Editing a nanobody against a DUF3224 protein

A tryptophan on one of the target's strands lies among the aromatic, aliphatic and charged side chains that face the binder. The target is a DUF3224 domain-containing protein from Actinomycetes, and the binder is a 116-residue nanobody.

Target sequence: MSKHATAAFTLDSWDQESVVEQAGGSIGQAAVTKTYSGELTGTSVTRLLFGAGTEDSPGYAGFEIVTADLQGRKGTFMLHHNAARVGDDPDKGFFSLTVLANSGTGDLTGISGSAQITVAADGGHTLDLDYTI

Starting nanobody: EVQLVESGGGLVQAGGSLRLSCAASGSLLSTLVVGWYRQAPGKQRVVVASITGGGSTSYSNSVKGRFTISRDNAKNTVYLQMNSLKPEDTAVYYCWLAKDEYWQYWGQGTQVTVSS

In silico complex, binder last:
Amino acid sequence: MSKHATAAFTLDSWDQESVVEQAGGSIGQAAVTKTYSGELTGTSVTRLLFGAGTEDSPGYAGFEIVTADLQGRKGTFMLHHNAARVGDDPDKGFFSLTVLANSGTGDLTGISGSAQITVAADGGHTLDLDYTI
Amino acid sequence: EVQLVESGGGLVQAGGSLRLSCAASGSLLSTLVVGWYRQAPGKQRVVVASITGGGSTSYSNSVKGRFTISRDNAKNTVYLQMNSLKPEDTAVYYCWLAKDEYWQYWGQGTQVTVSS
Repeated sequence: MSKHATAAFTLDSWDQESVVEQAGGSIGQAAVTKTYSGELTGTSVTRLLFGAGTEDSPGYAGFEIVTADLQGRKGTFMLHHNAARVGDDPDKGFFSLTVLANSGTGDLTGISGSAQITVAADGGHTLDLDYTI
Repeated sequence: EVQLVESGGGLVQAGGSLRLSCAASGSLLSTLVVGWYRQAPGKQRVVVASITGGGSTSYSNSVKGRFTISRDNAKNTVYLQMNSLKPEDTAVYYCWLAKDEYWQYWGQGTQVTVSS
């Protein structure tokens, strides 16, 4: 039976390293850190690649290492981010945020699952994680 | 829809100062990462400065000590104070934000020209 955890997070730093630009598009890289609060508490580091071909056609991919207390279990795990959109059309994009297999350590050894990120009307960020251990 | 409108660019002599503004609509800046990039003629677009929702700032080495990023949440506006300007600071300056952590939005840019 899966478990569910909800956590708010803040972006603590964003260091964009480089942007490759050519006709038709761009590719950038960023190092990002977060603080989580709620049913998952802790911090994370992320490396992202992101791109844009035309206005309103962005995508990104990245890996995040989370160091956290997840509902009383302490350890680390990784999230694999992969998403793209085409304008505001929900049927033409995709979003994938999954726990990277075999990435759990400590009390999180064996964690698997998937997640969603939402942004509230006030701009707050929330991670909703569905997982098994 | 997110819209970013830059202002405050122009022509200035070396050693001078400019203050860039970026007004946002369609999104609240108070919880977002927002910043400034610049693109000099024939060069790649590079980061200048950023500020997080929590107020943490980051600067490129070429502007540290000369540029200051700040945010006025009541006006939903981010600023770049540029002091001790040099000819190599000549570029189009773009306001930028990351919404939903990962989705990036750009303004149209404002030209800054620093004459020697």

Every structure and outcome here is computed, with nothing measured. Numbering is sequential along each chain and follows no antibody scheme. Edits are always in the binder, whose binding loops are CDR1, CDR2 and CDR3. Each variant is compared with the parent, the best design so far.

1. What does Tyr102→Val do in CDR3, where the tyrosine hydrogen-bonds to target Lys34 and rests against Leu48, Tyr60 and His81? Result: The edit is predicted to be neutral, and the parent stays. Valine touches only target Tyr60, and the contacts do not explain why the loss is tolerated.

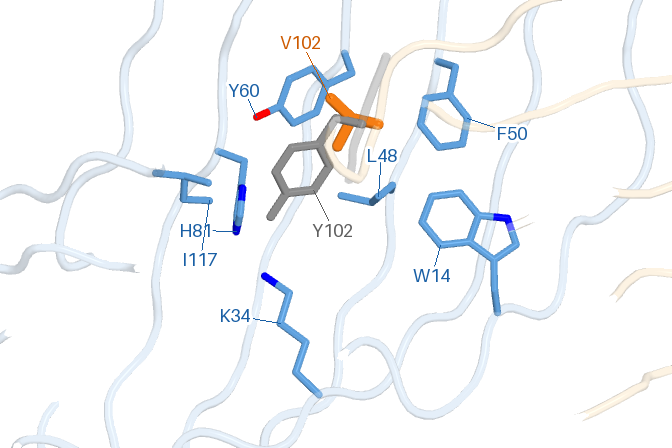
Tyr102→Val, with the old side chain gray, the new one orange, and target residues including Lys34, Leu48 and Tyr60 blue. Here and below, any dashes link polar atoms that lie close in one sampled model; only those that persist from model to model count as bonds in the text.

2. In CDR3, Asp100 touches target Val119, while Trp103 spreads over target Pro58, Tyr60, Ala83, Ala84 and Arg85. What follows from Asp100→Asn with Trp103→Ser? Result: The variant is inferior by the score. It has no reliable pose; losing the broad indole ring may matter, but neither edit is isolated.

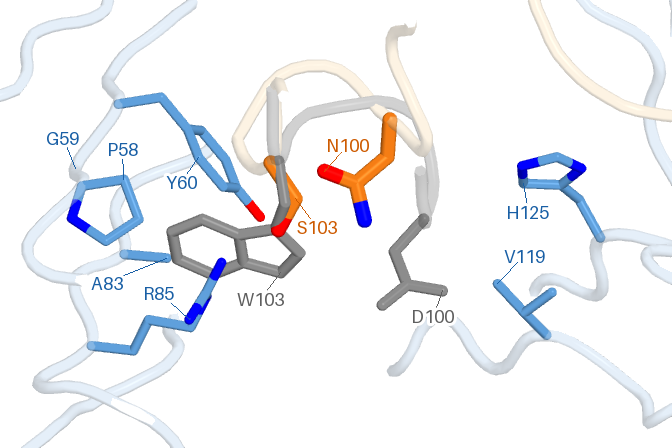
Asp100→Asn and Trp103→Ser laid onto the parent's pose, near target Tyr60, Arg85 and Val119.

3. What if Asp100→Leu, beside target Val119, accompanies Tyr102→His, at the contact with target Lys34, Leu48, Tyr60 and His81? Result: The predicted effect is negative. The binder's placement is uncertain, and the lost charge cannot be separated from the changed ring.

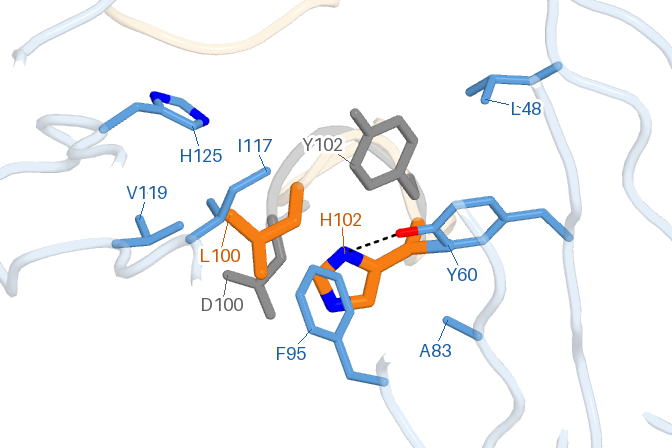
Asp100→Leu and Tyr102→His with target Leu48, Tyr60 and Val119.

4. How does Thr52→His fare in CDR2, where threonine lies against target Leu11 and Ser13? Result: It comes out behind in the prediction. No dependable pose emerges, though the imidazole may be too bulky beside this strand.

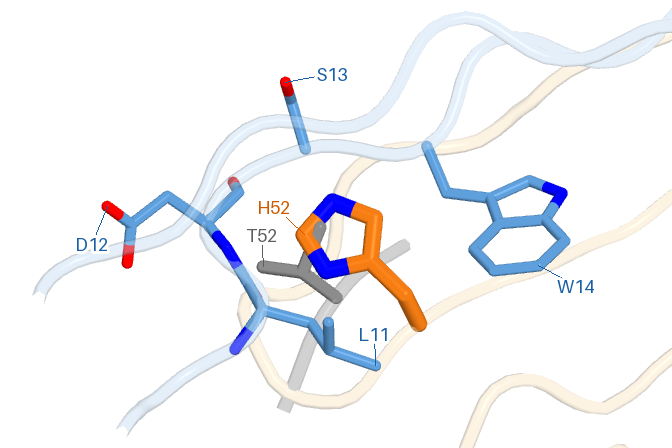
Thr52→His beside target Leu11, Asp12 and Ser13.

5. What comes of Asp100→Glu, which lengthens the CDR3 acid touching target Val119? Result: It is predicted to stabilize the complex greatly, and this variant becomes the parent. Glu100 keeps that contact, adding a salt bridge to target Arg85 and a hydrogen bond from its own backbone to target His125. The extra methylene probably brings the carboxylate within reach of the arginine. Elsewhere, binder Thr31 and Val47 lose their packing against target Gly123 and Gln16, respectively.

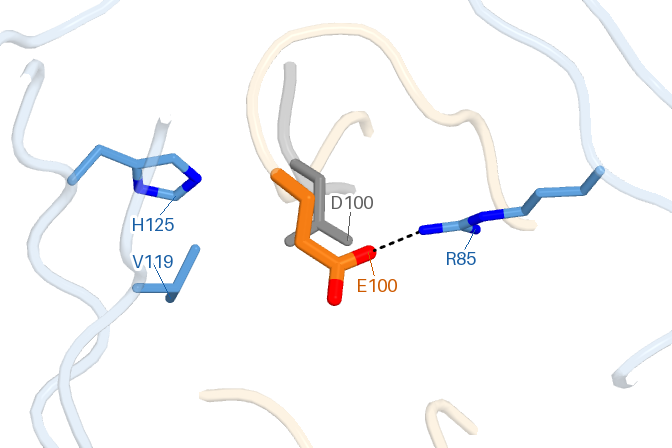
Asp100→Glu with target Arg85, Val119 and His125.

6. Binder Glu100 now engages target Arg85, Val119 and His125. What does Glu100→Gln do? Result: The edit is predicted to be strongly deleterious. The pose is unresolved, but glutamine has nearly the same size without the charge, suggesting that this position needs charge as well as reach.

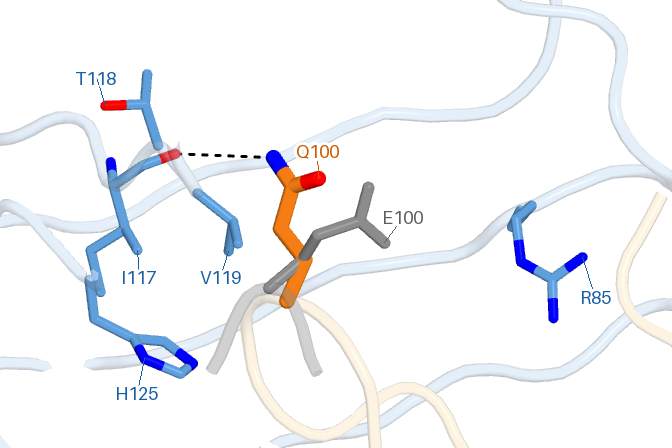
Glu100→Gln near target Arg85, Val119 and His125.

7. In CDR3, Lys99 grazes target Val119 and His125. Tyr102 now nestles among target Trp14, Val32, Leu48, Tyr60 and His81, hydrogen-bonding to Lys34 and Thr46. How does Lys99→Gln with Tyr102→Glu compare? Result: It falls far behind in the prediction. Gln99 has no stable contact, Glu102 touches only target Leu48 and Tyr60, and binder Glu100 loses its salt bridge and backbone hydrogen bond. New contacts with target Asp15 and Gln16 appear elsewhere. A carboxylate in a largely hydrophobic pocket is a plausible cost, though either edit could contribute.

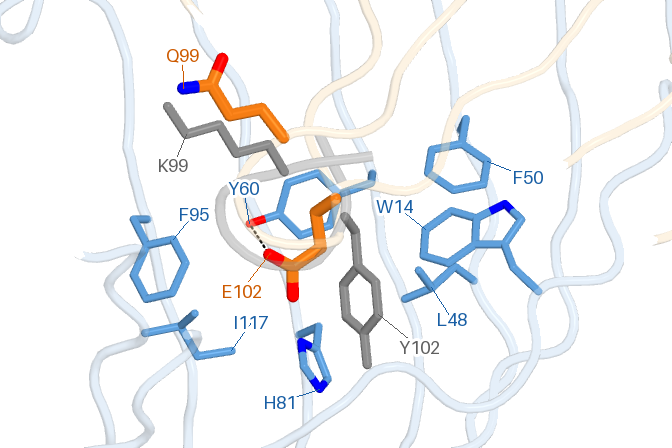
Lys99→Gln and Tyr102→Glu with target Trp14, Leu48 and Tyr60.

8. What happens with Leu32→Arg in CDR1, where leucine only brushes target His125? Result: It is predicted to destabilize the complex severely. There is no trustworthy pose, and so faint a contact explains little; the leucine may instead support its own loop.

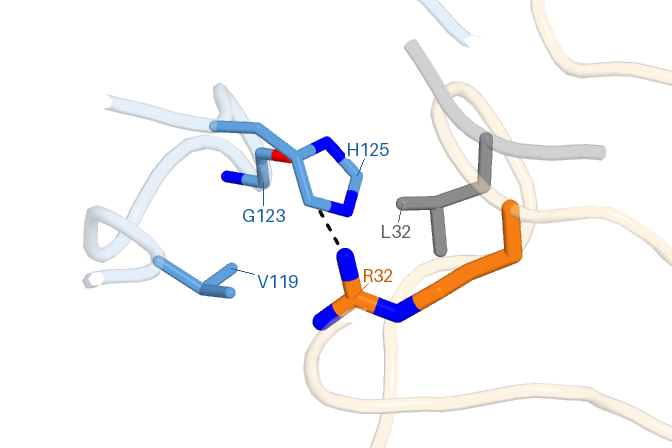
Leu32→Arg near target Val119, Gly123 and His125.

9. Leu28 in CDR1 leans on target Asp122. What is the effect of Leu28→Asp? Result: By the score, the variant is inferior. Asp28 scarcely reaches the target aspartate, perhaps because it is smaller and the like charges repel.

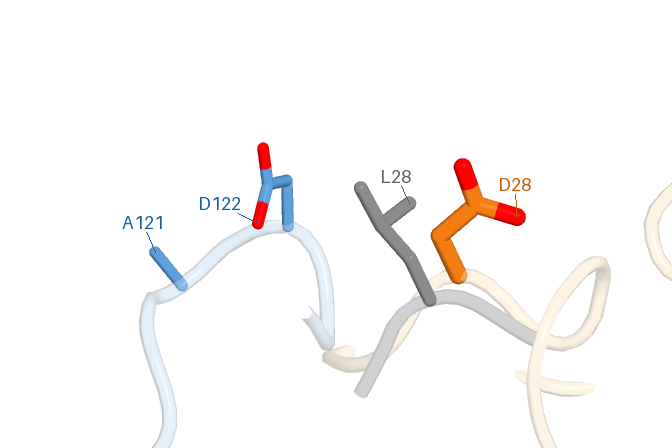
Leu28→Asp beside target Ala121 and Asp122.

10. Thr52 in CDR2 now touches target Asp12, and Tyr105 in CDR3 hydrogen-bonds to target Arg85. What about Thr52→Glu with Tyr105→Arg? Result: The predicted effect is strongly negative. The binder cannot be placed reliably. Each edit puts a charge near a like charge on the target, so either could cause repulsion.

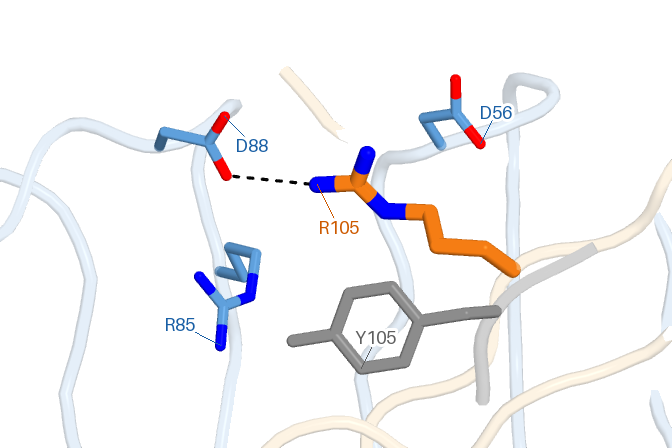
Tyr105→Arg with target Asp56, Arg85 and Asp88.

11. How does Gln104→Thr fare in CDR3, where glutamine lies on target Trp14 and hydrogen-bonds to Gln16? Result: The variant is far inferior by the score. Its pose is uncertain, but the short, branched threonine probably cannot span both partners.

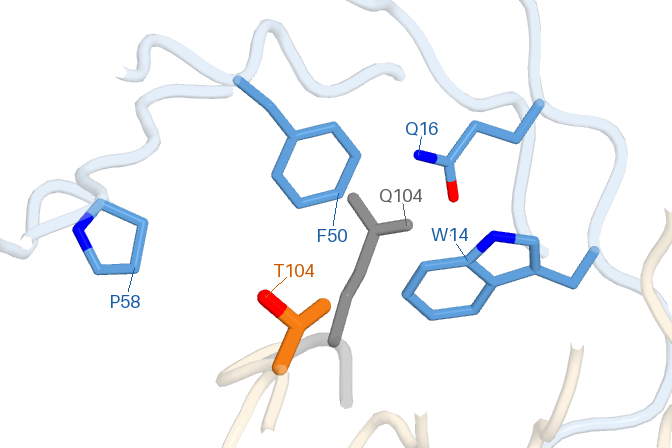
Gln104→Thr near target Trp14, Gln16 and Phe50.

12. Glu101 in CDR3 forms a salt bridge with target Lys34, contacts Phe9, Ile117 and His125, and sits near the like-charged Glu64. Binder Trp103 covers target Pro58 to Tyr60 and Ala83 to Arg85. What do Glu101→Thr and Trp103→Gln do together? Result: The pair is predicted to be highly deleterious. No clear pose remains. Lost aromatic packing is again a candidate, with neither edit tested alone.

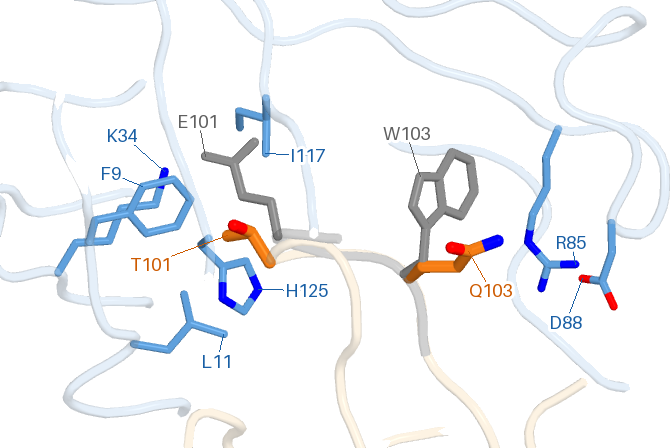
Glu101→Thr and Trp103→Gln with target Phe9, Lys34 and Arg85.

13. What does Val33→Met do in CDR1, where valine touches target Leu11 and Trp14? Result: The variant comes out far ahead in the prediction and becomes the parent. Met33 keeps both contacts and adds target Asp12 and Ser13, while binder Thr31 regains its packing against target Gly123. The longer, flexible side chain seems to follow the strand more closely.

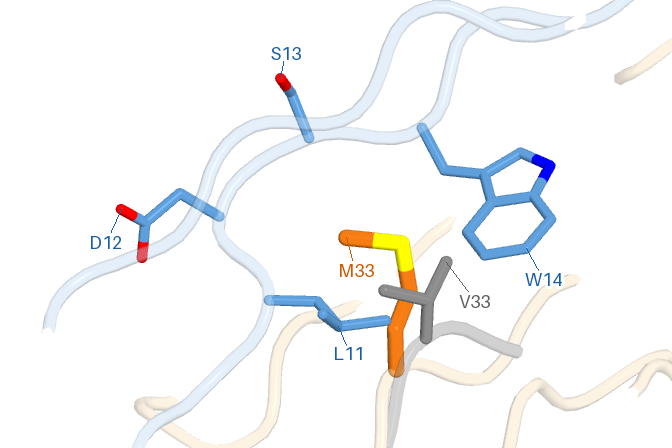
Val33→Met with target Leu11, Asp12, Ser13 and Trp14.

14. Ser30 in CDR1 has no consistent target partner. What follows from Ser30→Leu? Result: A large destabilization of the complex is predicted. Leu30 merely grazes target Asp122, which does not account for the size of the effect.

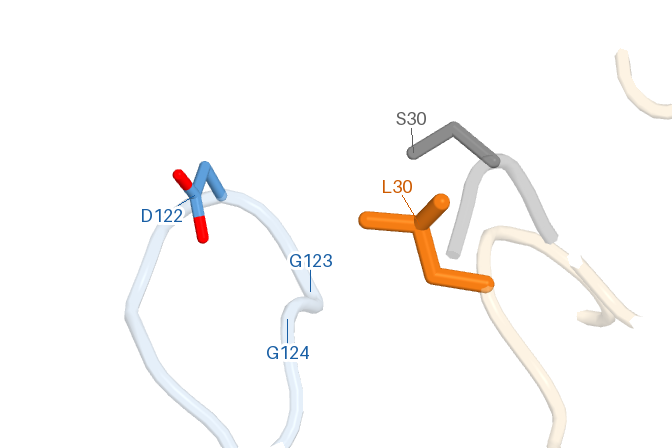
Ser30→Leu near target Asp122, Gly123 and Gly124.

15. Ser58 in CDR2 now lacks a steady partner, while binder Glu101 touches target Phe9 and Ile117 and pairs with Lys34, close to Glu64. How does Ser58→Thr with Glu101→Asn compare? Result: The predicted effect is positive, and both edits pass into the parent. Asn101 hydrogen-bonds to target Lys34, Tyr60 and His81 and still touches Ile117. Thr58 finds no lasting contact, and binder Thr31 loses its packing on target Gly123. The neutral amide may relieve repulsion from target Glu64, although its share of the gain is not isolated.

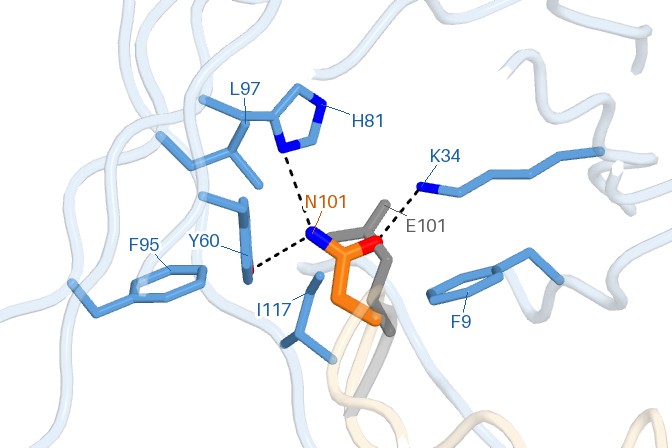
Glu101→Asn with target Lys34, Tyr60 and His81.

16. What does Tyr102→Glu do alone, replacing the ring that sits among target Trp14, Val32, Leu48, Tyr60 and His81 and bonds to Lys34 and Thr46? Result: It is predicted to destabilize the complex greatly. No pose is dependable. Any attraction to target Lys34 apparently cannot repay losing the ring and burying a charge.

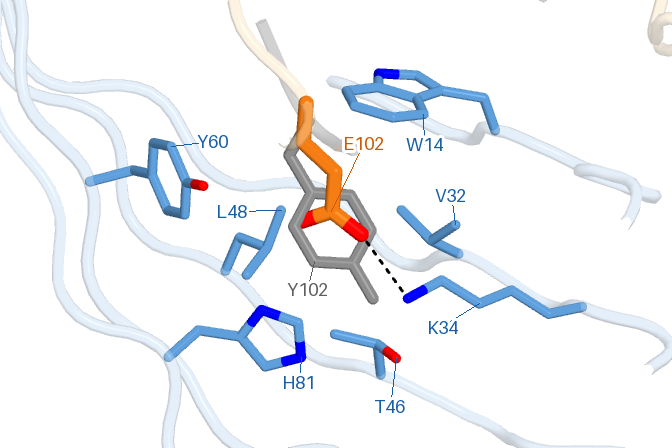
Tyr102→Glu among target Trp14, Lys34, Thr46 and Leu48.

17. In CDR1, Thr31 hydrogen-bonds to the backbone of target Gly123, and Met33 lies along target Leu11 to Trp14. What comes of Thr31→Asn with Met33→Val? Result: The variant lands far behind in the prediction. Asn31 bonds to the backbone of target Asp122 instead, and Val33 touches only Leu11, although CDR3 gains contacts with target His125 and Phe50. Variant 13 suggests that losing methionine contributes; the role of Asn31 is unknown.

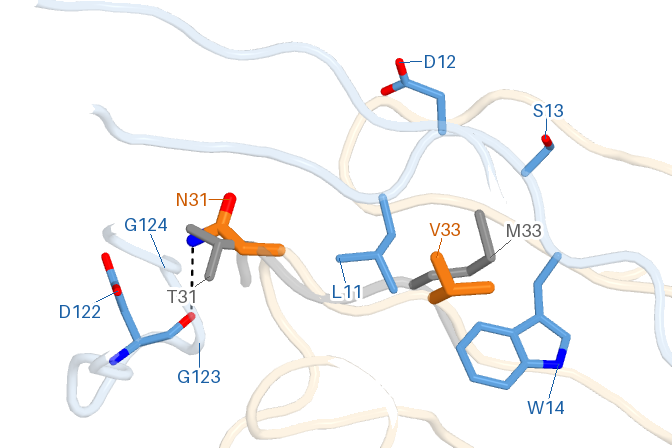
Thr31→Asn and Met33→Val with target Leu11, Trp14, Asp122 and Gly123.

18. How does Tyr102→Phe fare, removing the hydroxyl from the residue that hydrogen-bonds to target Lys34 and Thr46? Result: The edit is predicted to be strongly deleterious. Phe102 keeps the same packing partners but neither hydrogen bond, and binder framework Tyr37 loses contact with target Gln16. The hydroxyl appears important in this parent. Valine may have been tolerated in variant 1 because the starting tyrosine was less extensively engaged.

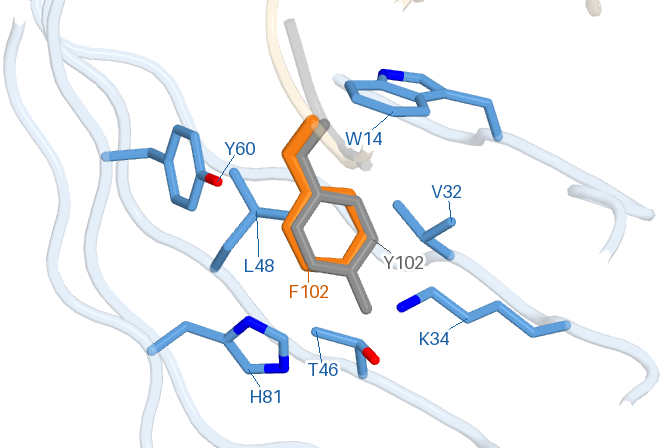
Tyr102→Phe among target Lys34, Thr46, Tyr60 and His81.

The best design overall is variant 15, which carries Val33→Met, Ser58→Thr, Asp100→Glu and Glu101→Asn. It is far superior to the start by the score, and its interface is modelled with confidence.

Final nanobody: EVQLVESGGGLVQAGGSLRLSCAASGSLLSTLMVGWYRQAPGKQRVVVASITGGGSTTYSNSVKGRFTISRDNAKNTVYLQMNSLKPEDTAVYYCWLAKENYWQYWGQGTQVTVSS

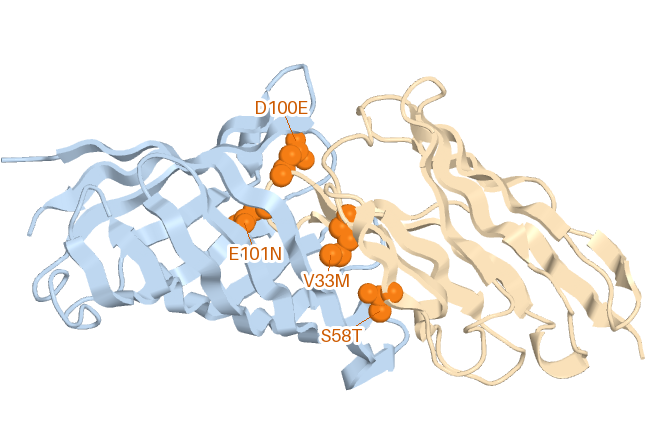
The final complex, with the target pale blue, the binder pale orange, and side chains that differ from the start as orange spheres.

What does this target want from a binder? The predictions favor an interface carried mainly by CDR3. Position 100 suits an acid long enough to reach target Arg85. Position 101 appears to suit a neutral amide that bonds to target Lys34, Tyr60 and His81, though that evidence comes from paired edits. In the final setting, position 102 favors tyrosine, with both ring and hydroxyl. Gln104 links target Trp14 and Gln16, while the broad packing of Trp103 and the hydrogen bond of Tyr105 look worth keeping on less direct evidence.

Outside CDR3, the predictions favor methionine at binder position 33, along the target's Trp14 strand, with leucines retained at 28 and 32 and small polar residues at 30 and 52. They disfavor an acid at 102, an acid facing target Asp122, and neutralizing Glu100.